Q: The target is a response regulator from Zavarzinella formosa, with this sequence: MTLAMNNLSVLVVDDDKDQADALTRTLLLHGLNPRSAYSAKDAGMALRDGFRPAAVVMDLNLPRTDGYAVARELCASLPTRPFLVALTGHSDLDCRSLREGFDHHYVKPADPAALAAVLRAEAVRRYAAPA

The starting minibinder is: SSEEEAEEQEEKDEEQERNFKQMLRDIQRAQKKLVDVVERGEQGKMSVEEALKAYDEIRAELRELQEKLSRAWEAYKAQ

A model of the two together, with the target as the first chain:
Amino acid sequence: MTLAMNNLSVLVVDDDKDQADALTRTLLLHGLNPRSAYSAKDAGMALRDGFRPAAVVMDLNLPRTDGYAVARELCASLPTRPFLVALTGHSDLDCRSLREGFDHHYVKPADPAALAAVLRAEAVRRYAAPA
Amino acid sequence: SSEEEAEEQEEKDEEQERNFKQMLRDIQRAQKKLVDVVERGEQGKMSVEEALKAYDEIRAELRELQEKLSRAWEAYKAQ
């Protein structure tokens, strides 16, 4: 028997709408429940709409958005700390995200299958042992 | 001379670039291992318990590799 896939809610934060929506479509095909947010305001609106992400995928190459501040606000606003994934450009070699509390760091260009695999494994952990 | 100093700095920068590229390749290899383990667990080729244990071990390897990269980068910036 294969492992049953849980529908993990994922917030994808990226101010490049085409990139955010492309990743969201890929995660959806991998059996997850993703939603795009194109700014800090959109991320806040998702929470006000009742979306409760168990994971957040944050593109930290955001010239108009402080992704670390957005992640902190999301963690403070959610009842359960989400699994935080940082996406960074291939020129970002200092892995700051791990020092700032992200759970997984992903240097672009990344195979979306590798990202989805991490999220699927964490979905199993959360739903197989819900508390 | 200033020319000799510039040449020595360029050689150090090129060596560090090779070191960073090697560390990134190691990280990419570990990420491919993650994909393989999760897929094997989903295909029933490993139990869920075995797959998550292997996944956790590879995640720990990734964290160590990424911390090594971070330390190397901070040391490079400090020189």
């Amino acid at each position: 028997m294969t492992l049953a896939m849980n529908n993990l809610s994922v917030l994808v934060v990226d101010d490049d709408k085409d990139q955010a929506d492309a990743l969201t479509r890929t995660l959806l095909l991998h059996g997850l429940n993703p939603r795009s947010a194109y700014s800090a305001k959109d991320a806040g609106m998702a929470l006000r709409d009742g979306f409760r992400p168990a994971a957040v995928v944050m593109d930290l190459n955001l010239p108009r958005t402080d992704g670390y501040a957005v992640a902190r606000e999301l963690c403070a606003s959610l009842p359960t700390r989400p699994f935080l994934v940082a996406l960074t450009g291939h020129s970002d070699l200092d892995c700051r995200s791990l020092r700032e509390g992200f759970d997984h760091h992903y240097v672009k260009p990344a195979d979306p299958a590798a990202l989805a695999a991490v999220l699927r494994a964490e979905a199993v952990r959360r739903y197989a042992a819900p508390a | 001379s200033s020319e000799e100093e510039a040449e020595e700095q360029e050689e150090k920068d090129e060596e560090q670039e090779r070191n960073f590229k090697q560390m990134l390749r190691d990280i990419q290899r570990a990420q491919k291992k993650l994909v393989d383990v999760v897929e094997r667990g989903e295909q029933g080729k490993m139990s869920v318990e075995e797959a998550l244990k292997a996944y956790d071990e590879i995640r720990a390897e990734l964290r160590e590799l990424q911390e090594k990269l971070s330390r190397a980068w901070e040391a490079y910036k400090a020189q």

A: All structures and binding effects here are inferred by computation, not observed.

Q: The first mutant swaps Gln66 to Phe in the binder's second helix. The glutamine touches the target's Cys95 and Leu98 and hydrogen-bonds to its His105 backbone. Is the prediction beneficial, detrimental or neutral?

A: Beneficial, so this becomes the baseline. Phe66 loses the hydrogen bond but lies against all three residues. A large nonpolar ring probably suits this partly greasy patch better than an amide.

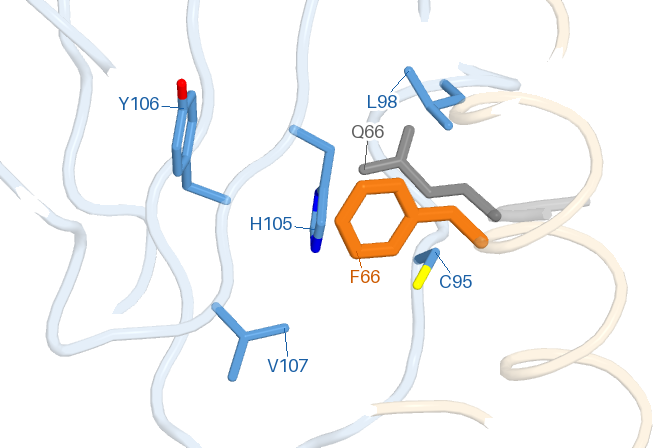
Gln66 to Phe beside the target's Cys95, Leu98 and His105, with the old side chain gray, the new one orange and target residues blue. In every panel, a dashed line is a polar contact in that particular model; some don't hold up in repeat predictions, and the text doesn't count them.

Q: Next is Arg63 to Met, in the same helix. The arginine touches the target's Leu98 and hydrogen-bonds to its backbone. Would this be expected to raise or lower binding?

A: Lower it, most likely, so Arg63 stays. Methionine still meets Leu98 but cannot donate that hydrogen bond, which may explain the loss.

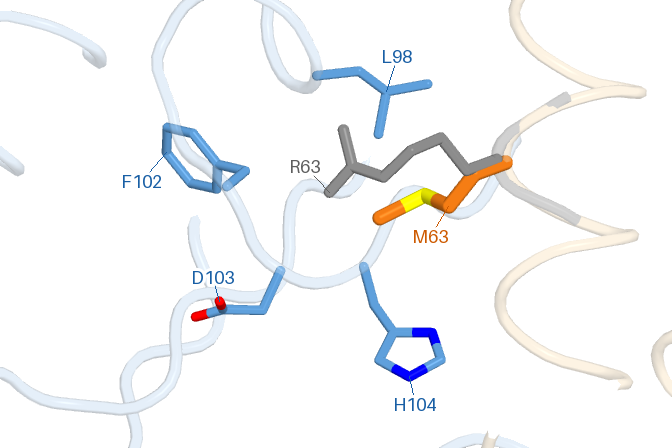
Arg63 to Met near the target's Leu98 and Asp103.

Q: One mutant combines Gln31 to Ala and Glu42 to Asp in the first helix with Leu69 to Ile in the second. On the target, Gln31 touches Tyr106, Leu69 touches Leu93, and Glu42 meets Met1 and Leu3 while salt-bridging Arg120. Suppose I say predicted recognition suffers. True?

A: True, and severely, so the mutant is dropped. It cannot be placed reliably on the target, leaving no contacts to show which swap is responsible.

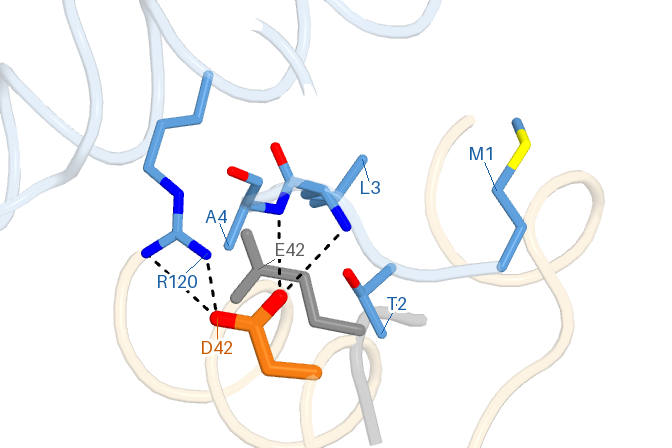
Glu42 to Asp with the target's Met1, Leu3 and Arg120.

Q: Glu74, in the second helix, sits near the target's similarly charged Asp94. Is predicted binding worse or better with Glu74 to Lys?

A: Better, and the baseline takes it. Lys74 lies near the target's positive Arg99, but removing the repulsion with Asp94 plausibly matters more.

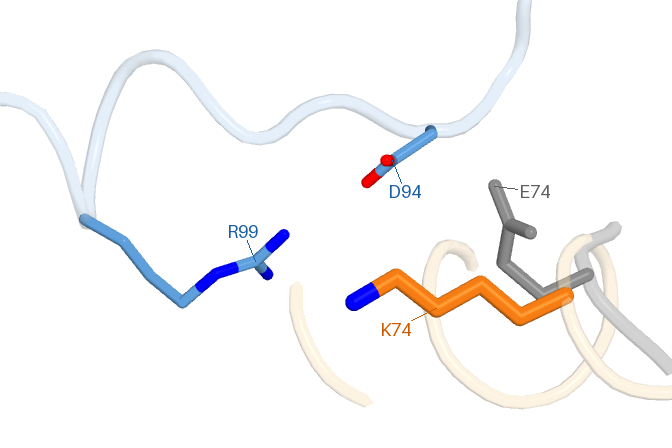
Glu74 to Lys near the target's Asp94 and Arg99.

Q: Leu24, in the first helix, rests against the target's Val107. Does Leu24 to Gln strengthen the modelled hold?

A: No, it stays roughly where it was, and Leu24 remains. Glutamine only grazes the target's Leu93, suggesting that the Val107 contact contributes little.

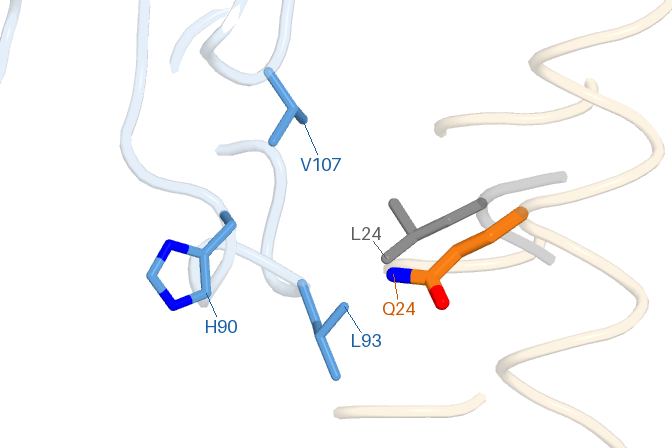
Leu24 to Gln among the target's His90, Leu93 and Val107.

Q: Now take Gln22 to Arg, Gln31 to His and Gln43 to Ser, all in the first helix. Only Gln31 has steady contacts, touching the target's Tyr106 and hydrogen-bonding to its His105 backbone. Which label fits the prediction: beneficial, detrimental or neutral?

A: Beneficial, and all three carry forward. His31 hydrogen-bonds to the target's His104 and nestles against Tyr106 and Ala114, while the other two remain out of contact. A ring that also hydrogen-bonds could suit this site, but no swap is isolated.

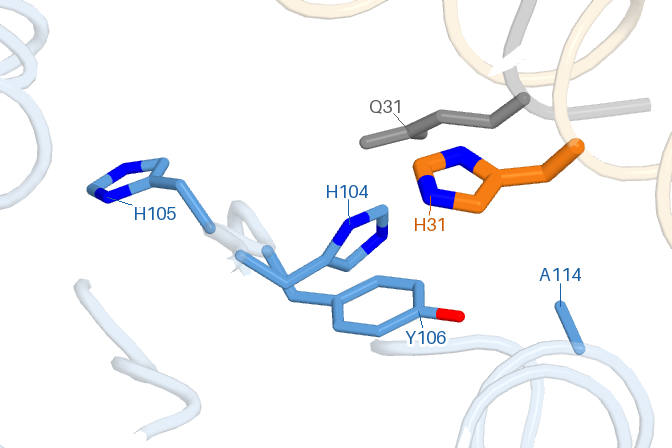
Gln31 to His beside the target's His104, Tyr106 and Ala114.

Q: Consider Val35 to Leu, Glu42 to Asp and Arg59 to Glu. Val35 touches the target's Ala114, and Glu42 pairs with its Arg120. From the second helix, Arg59 touches the target's Phe83, hydrogen-bonds to His104 and the Asp103 backbone, and salt-bridges Glu122. Should predicted binding rise or fall?

A: Fall, and steeply, so none is kept. Leu35 shifts to the target's Ala113, Asp42 retains the bridge and reaches the target's N-terminus, and Glu59 keeps only the His104 bond. Putting a negative charge near Glu122 is a likely culprit, though the swaps come together.

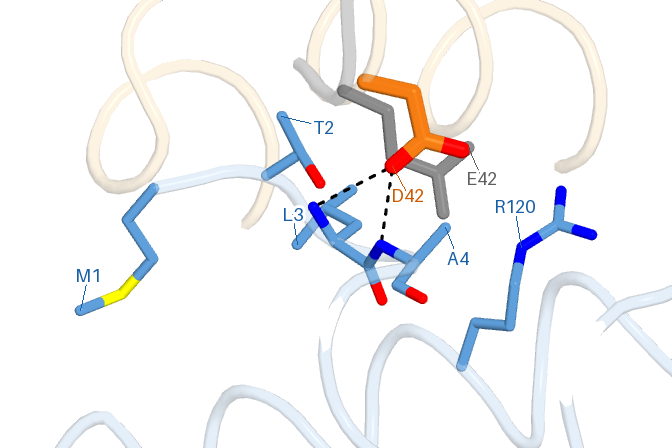
Glu42 to Asp near the target's Thr2, Leu3, Ala4 and Arg120.

Q: Gln16, in the first helix, has no lasting contact with the target. Is it true that Gln16 to Ala would impair recognition?

A: Not true; predicted recognition holds steady, as does the baseline. Alanine makes no lasting contact either.

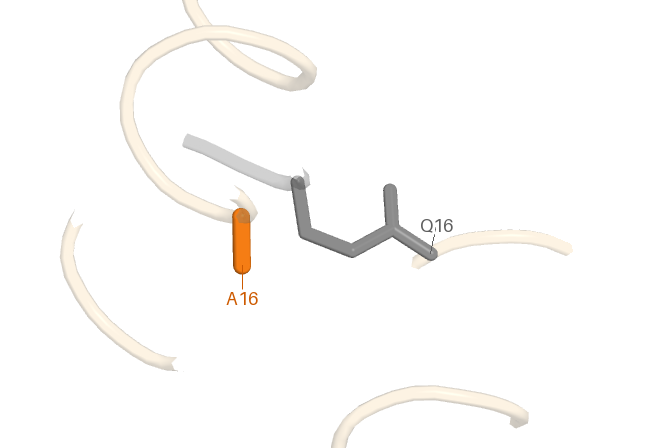
Gln16 to Ala, with no target residue close enough to draw.

Q: Gln16 to Ala returns with Leu34 to Ile and Arg71 to Glu. Only Leu34, in the first helix, touches the target, at Ala117 and Val118. Is modelled binding worse or better?

A: Better, making this the baseline. Ile34 touches just Val118, and the other two make no steady contact. The binder's Leu24 gains the target's His90, and its Leu69 gains Cys95. The contacts don't clearly explain the improvement, although Ala16's neutrality alone points toward the other swaps.

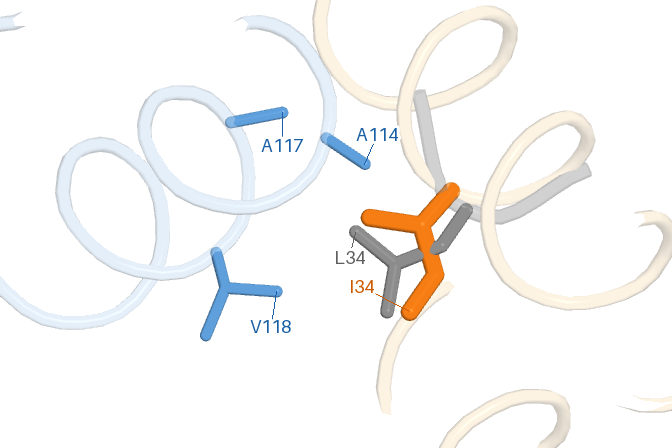
Leu34 to Ile beside the target's Ala117 and Val118.

Q: Glu42 touches the target's Leu3 and salt-bridges its Arg120. Does Glu42 to Leu tighten predicted binding?

A: No, it is about the same, and Glu42 stays. Leucine leans against Arg120 without a charge pair, so this bridge appears dispensable.

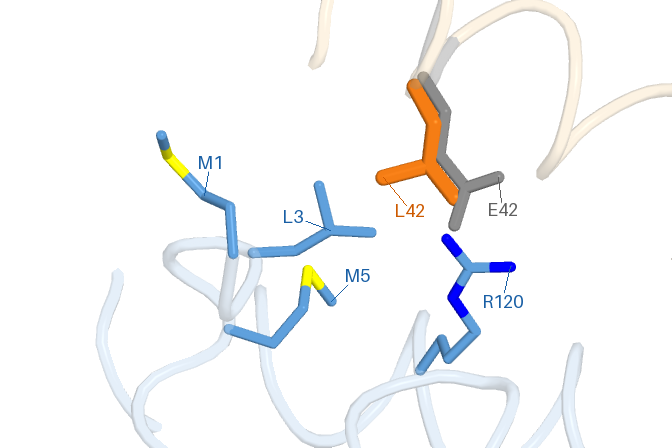
Glu42 to Leu near the target's Leu3 and Arg120.

Q: Tyr55, in the second helix, covers the target's Val118, Ala121 and Glu122, hydrogen-bonding to the last. Is Tyr55 to His predicted to be beneficial, detrimental or neutral?

A: Detrimental, so tyrosine remains. His55 keeps Val118 and Ala121 but loses Glu122, as does the binder's Arg59. Tyrosine's longer reach and hydroxyl probably help organize this polar cluster.

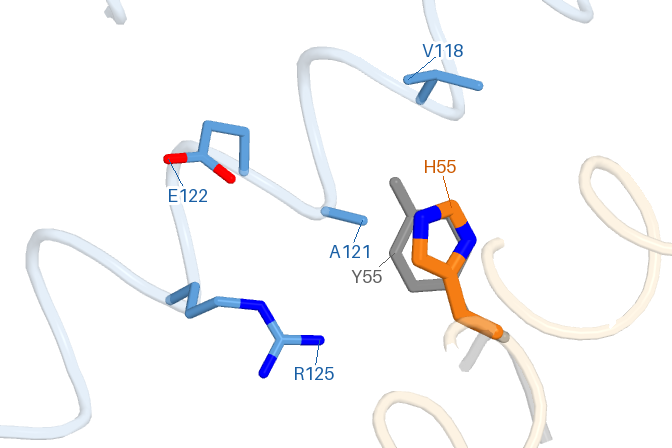
Tyr55 to His against the target's Val118, Ala121 and Glu122.

Q: Next come Ile34 to Asn, Leu52 to Val and Arg59 to His. On the target, Ile34 touches Val118, the second helix's Leu52 touches Ala121, and Arg59 engages Phe83, Asp103, His104 and Glu122. Would you expect higher or lower binding?

A: Much lower, most likely, and the baseline stands. Asn34 only skims the target, Val52 moves to its Val124, and His59 keeps just the Asp103 backbone bond. Lost nonpolar contact and the missing salt bridge could both contribute.

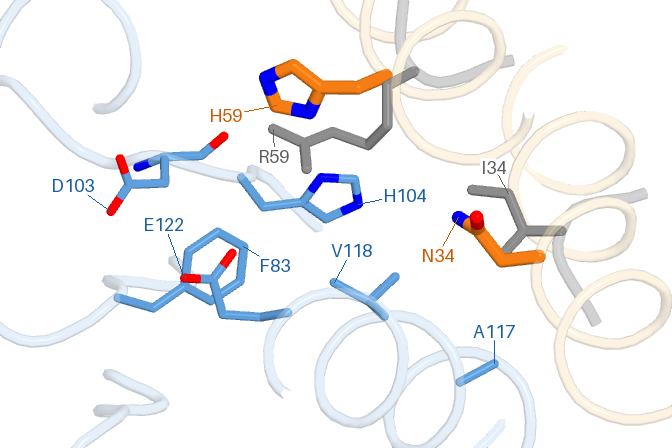
Arg59 to His and Ile34 to Asn, with the target's Asp103, His104, Val118 and Glu122.

Q: Take His31 to Ile, Phe66 to Thr and Leu69 to Val. On the target, His31 meets His104, Tyr106 and Ala114; Phe66 meets Cys95, Leu98 and His105; and Leu69 meets Leu93 and Cys95. The claim is that modelled recognition is impaired. True?

A: True, and greatly, so these are discarded. Ile31 keeps only Tyr106, Thr66 loses His105, and Val69 loses Cys95. Smaller side chains probably leave gaps, and branching next to the backbone can strain helices, but the blame can't be divided.

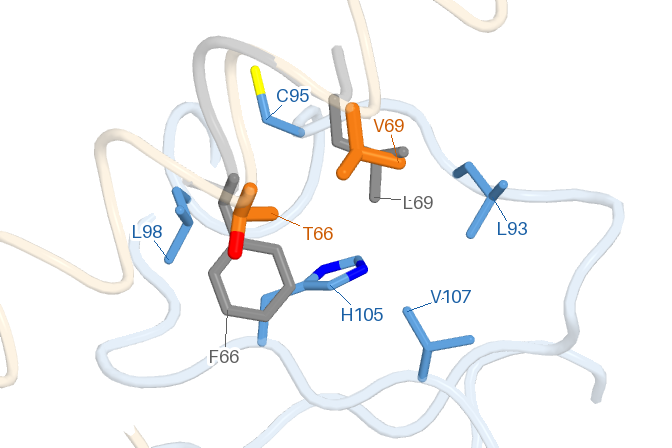
Phe66 to Thr and Leu69 to Val near the target's Leu93, Cys95, Leu98 and His105.

Q: Another mutant has Val35 to Phe, Glu42 to Ile and Ser70 to His. Val35 touches the target's Ala114, Glu42 its Leu3 and Arg120, and Ser70, in the second helix, hydrogen-bonds to its Asp94 backbone and side chain. Is the prediction worse or better?

A: Worse, so nothing carries forward. Phe35 adds the target's Ala113, Ile42 keeps both neighbors without the bridge, and His70 bonds to Asp94 and Arg99 but loses the backbone bond. The binder's Trp73 also loses the target's Ser91 and Asp92. Added bulk may disturb the fit, though no swap is isolated.

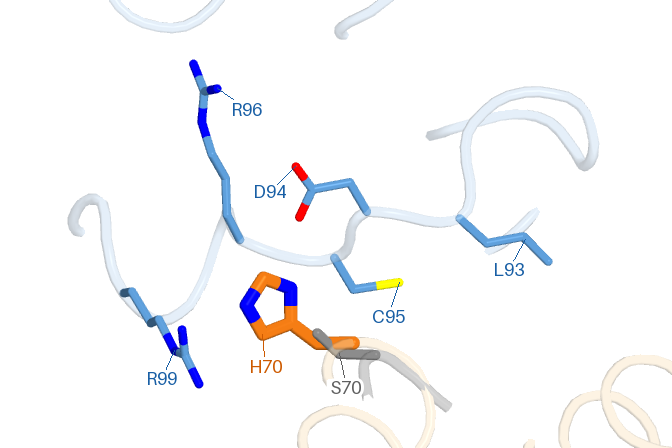
Ser70 to His beside the target's Asp94 and Arg99.

Q: Phe20, in the first helix, touches the target's Leu93. Is Phe20 to Leu expected to strengthen the hold?

A: No, predicted binding hardly moves, and Phe20 stays. Leucine loses the contact, which therefore seems peripheral.

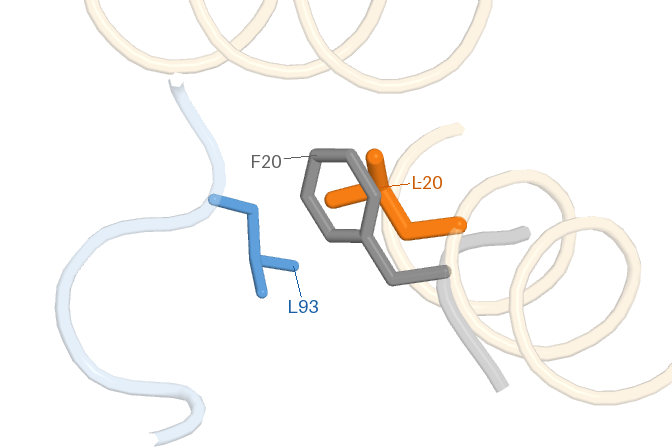
Phe20 to Leu near the target's Leu93.

Q: Now Tyr55 to Met, Arg63 to Lys and Phe66 to Met. On the target, Tyr55 covers Val118, Ala121 and Glu122, Arg63 brushes Leu98 and Asp103, and Phe66 meets Cys95, Leu98 and His105. Beneficial, detrimental or neutral in the prediction?

A: Strongly detrimental, leaving the baseline unchanged. Met55 retains only Ala121, Lys63 grazes Leu98, and Met66 keeps the same partners. The binder's Arg59 again loses its bridge to Glu122, echoing the His55 mutant, though the other swaps may contribute.

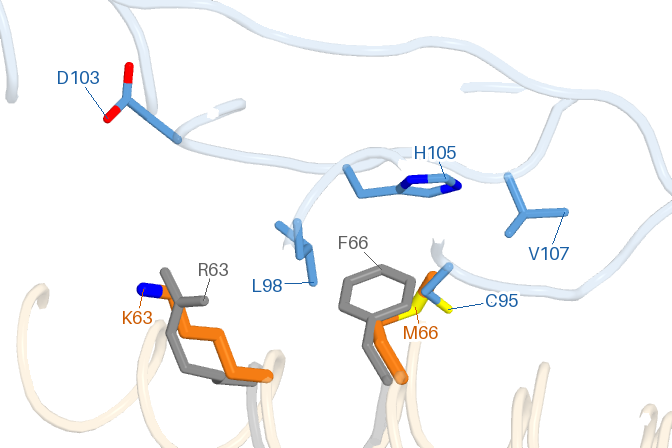
Phe66 to Met and Arg63 to Lys near the target's Cys95, Leu98, Asp103 and His105.

Q: Ser70 hydrogen-bonds to the target's Asp94. Would Ser70 to Thr be expected to raise or lower binding?

A: Neither, most likely, and serine stays. Thr70 touches Asp94 and bonds to the target's Cys95 backbone instead, while the binder's Lys74 loses a salt bridge to Asp94. Either small hydroxyl side chain seems to fit.

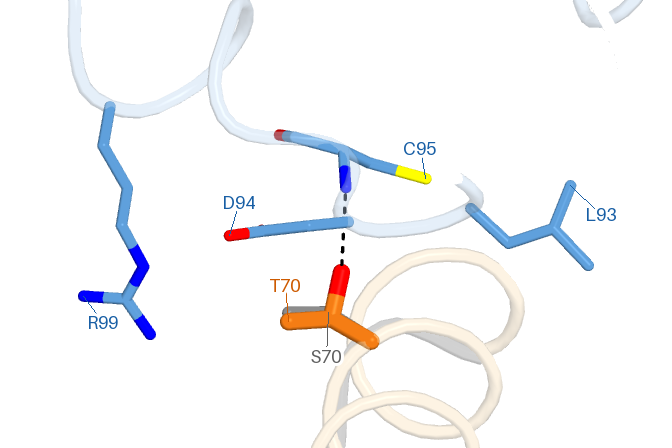
Ser70 to Thr beside the target's Asp94 and Cys95.

Q: Glu42 touches the target's Leu3 and pairs with its Arg120. Would Glu42 to Asp, alone, impair predicted recognition?

A: No, it stays steady, and the baseline keeps Glu42. Aspartate preserves the bridge and bonds to the target's Ala4 backbone. This suggests that its companion swaps drove the earlier large losses, although those baselines differed.

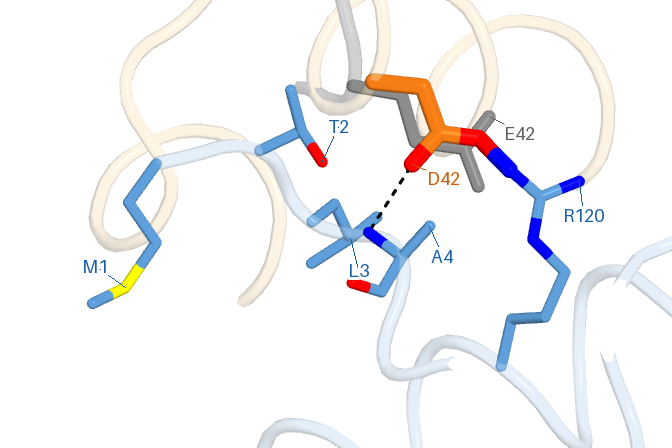
Glu42 to Asp with the target's Leu3, Ala4 and Arg120.

Q: Which design is best overall?

A: The baseline carrying Ala16, Arg22, His31, Ile34, Ser43, Phe66, Glu71 and Lys74. It is predicted to bind far better than the start, with a confidently modelled interface: SSEEEAEEQEEKDEEAERNFKRMLRDIQRAHKKIVDVVERGESGKMSVEEALKAYDEIRAELRELFEKLSEAWKAYKAQ

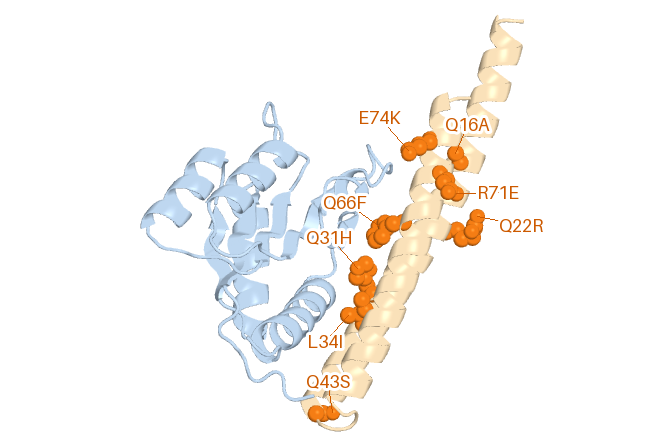
The final complex, with the target pale blue, the binder pale orange and side chains that differ from the start as orange spheres.

Q: What does this target want from a binder?

A: The predictions favor a large aromatic at binder position 66, against the target's Cys95, Leu98 and His105, and tyrosine at 55, reaching its Glu122. They prefer arginine to methionine at 63, and lysine to glutamate at 74, near the target's Asp94.

On evidence from combined swaps, they also favor Arg59 for its salt bridge and hydrogen bonds, His31 beside the target's His104 and Tyr106, and nonpolar residues at 34, 35, 52 and 69. Serine or threonine suits 70. The binder's Trp73 covers the target's loop from Ser91 to Asp94, but is never varied.

Binder positions 16, 20, 24 and 42 tolerate the single swaps tried. The predictions argue against negative charge at 74 and shortening Tyr55 and, less certainly, against replacing Arg59, shrinking 66 and 69, or adding bulk at 35 and 70.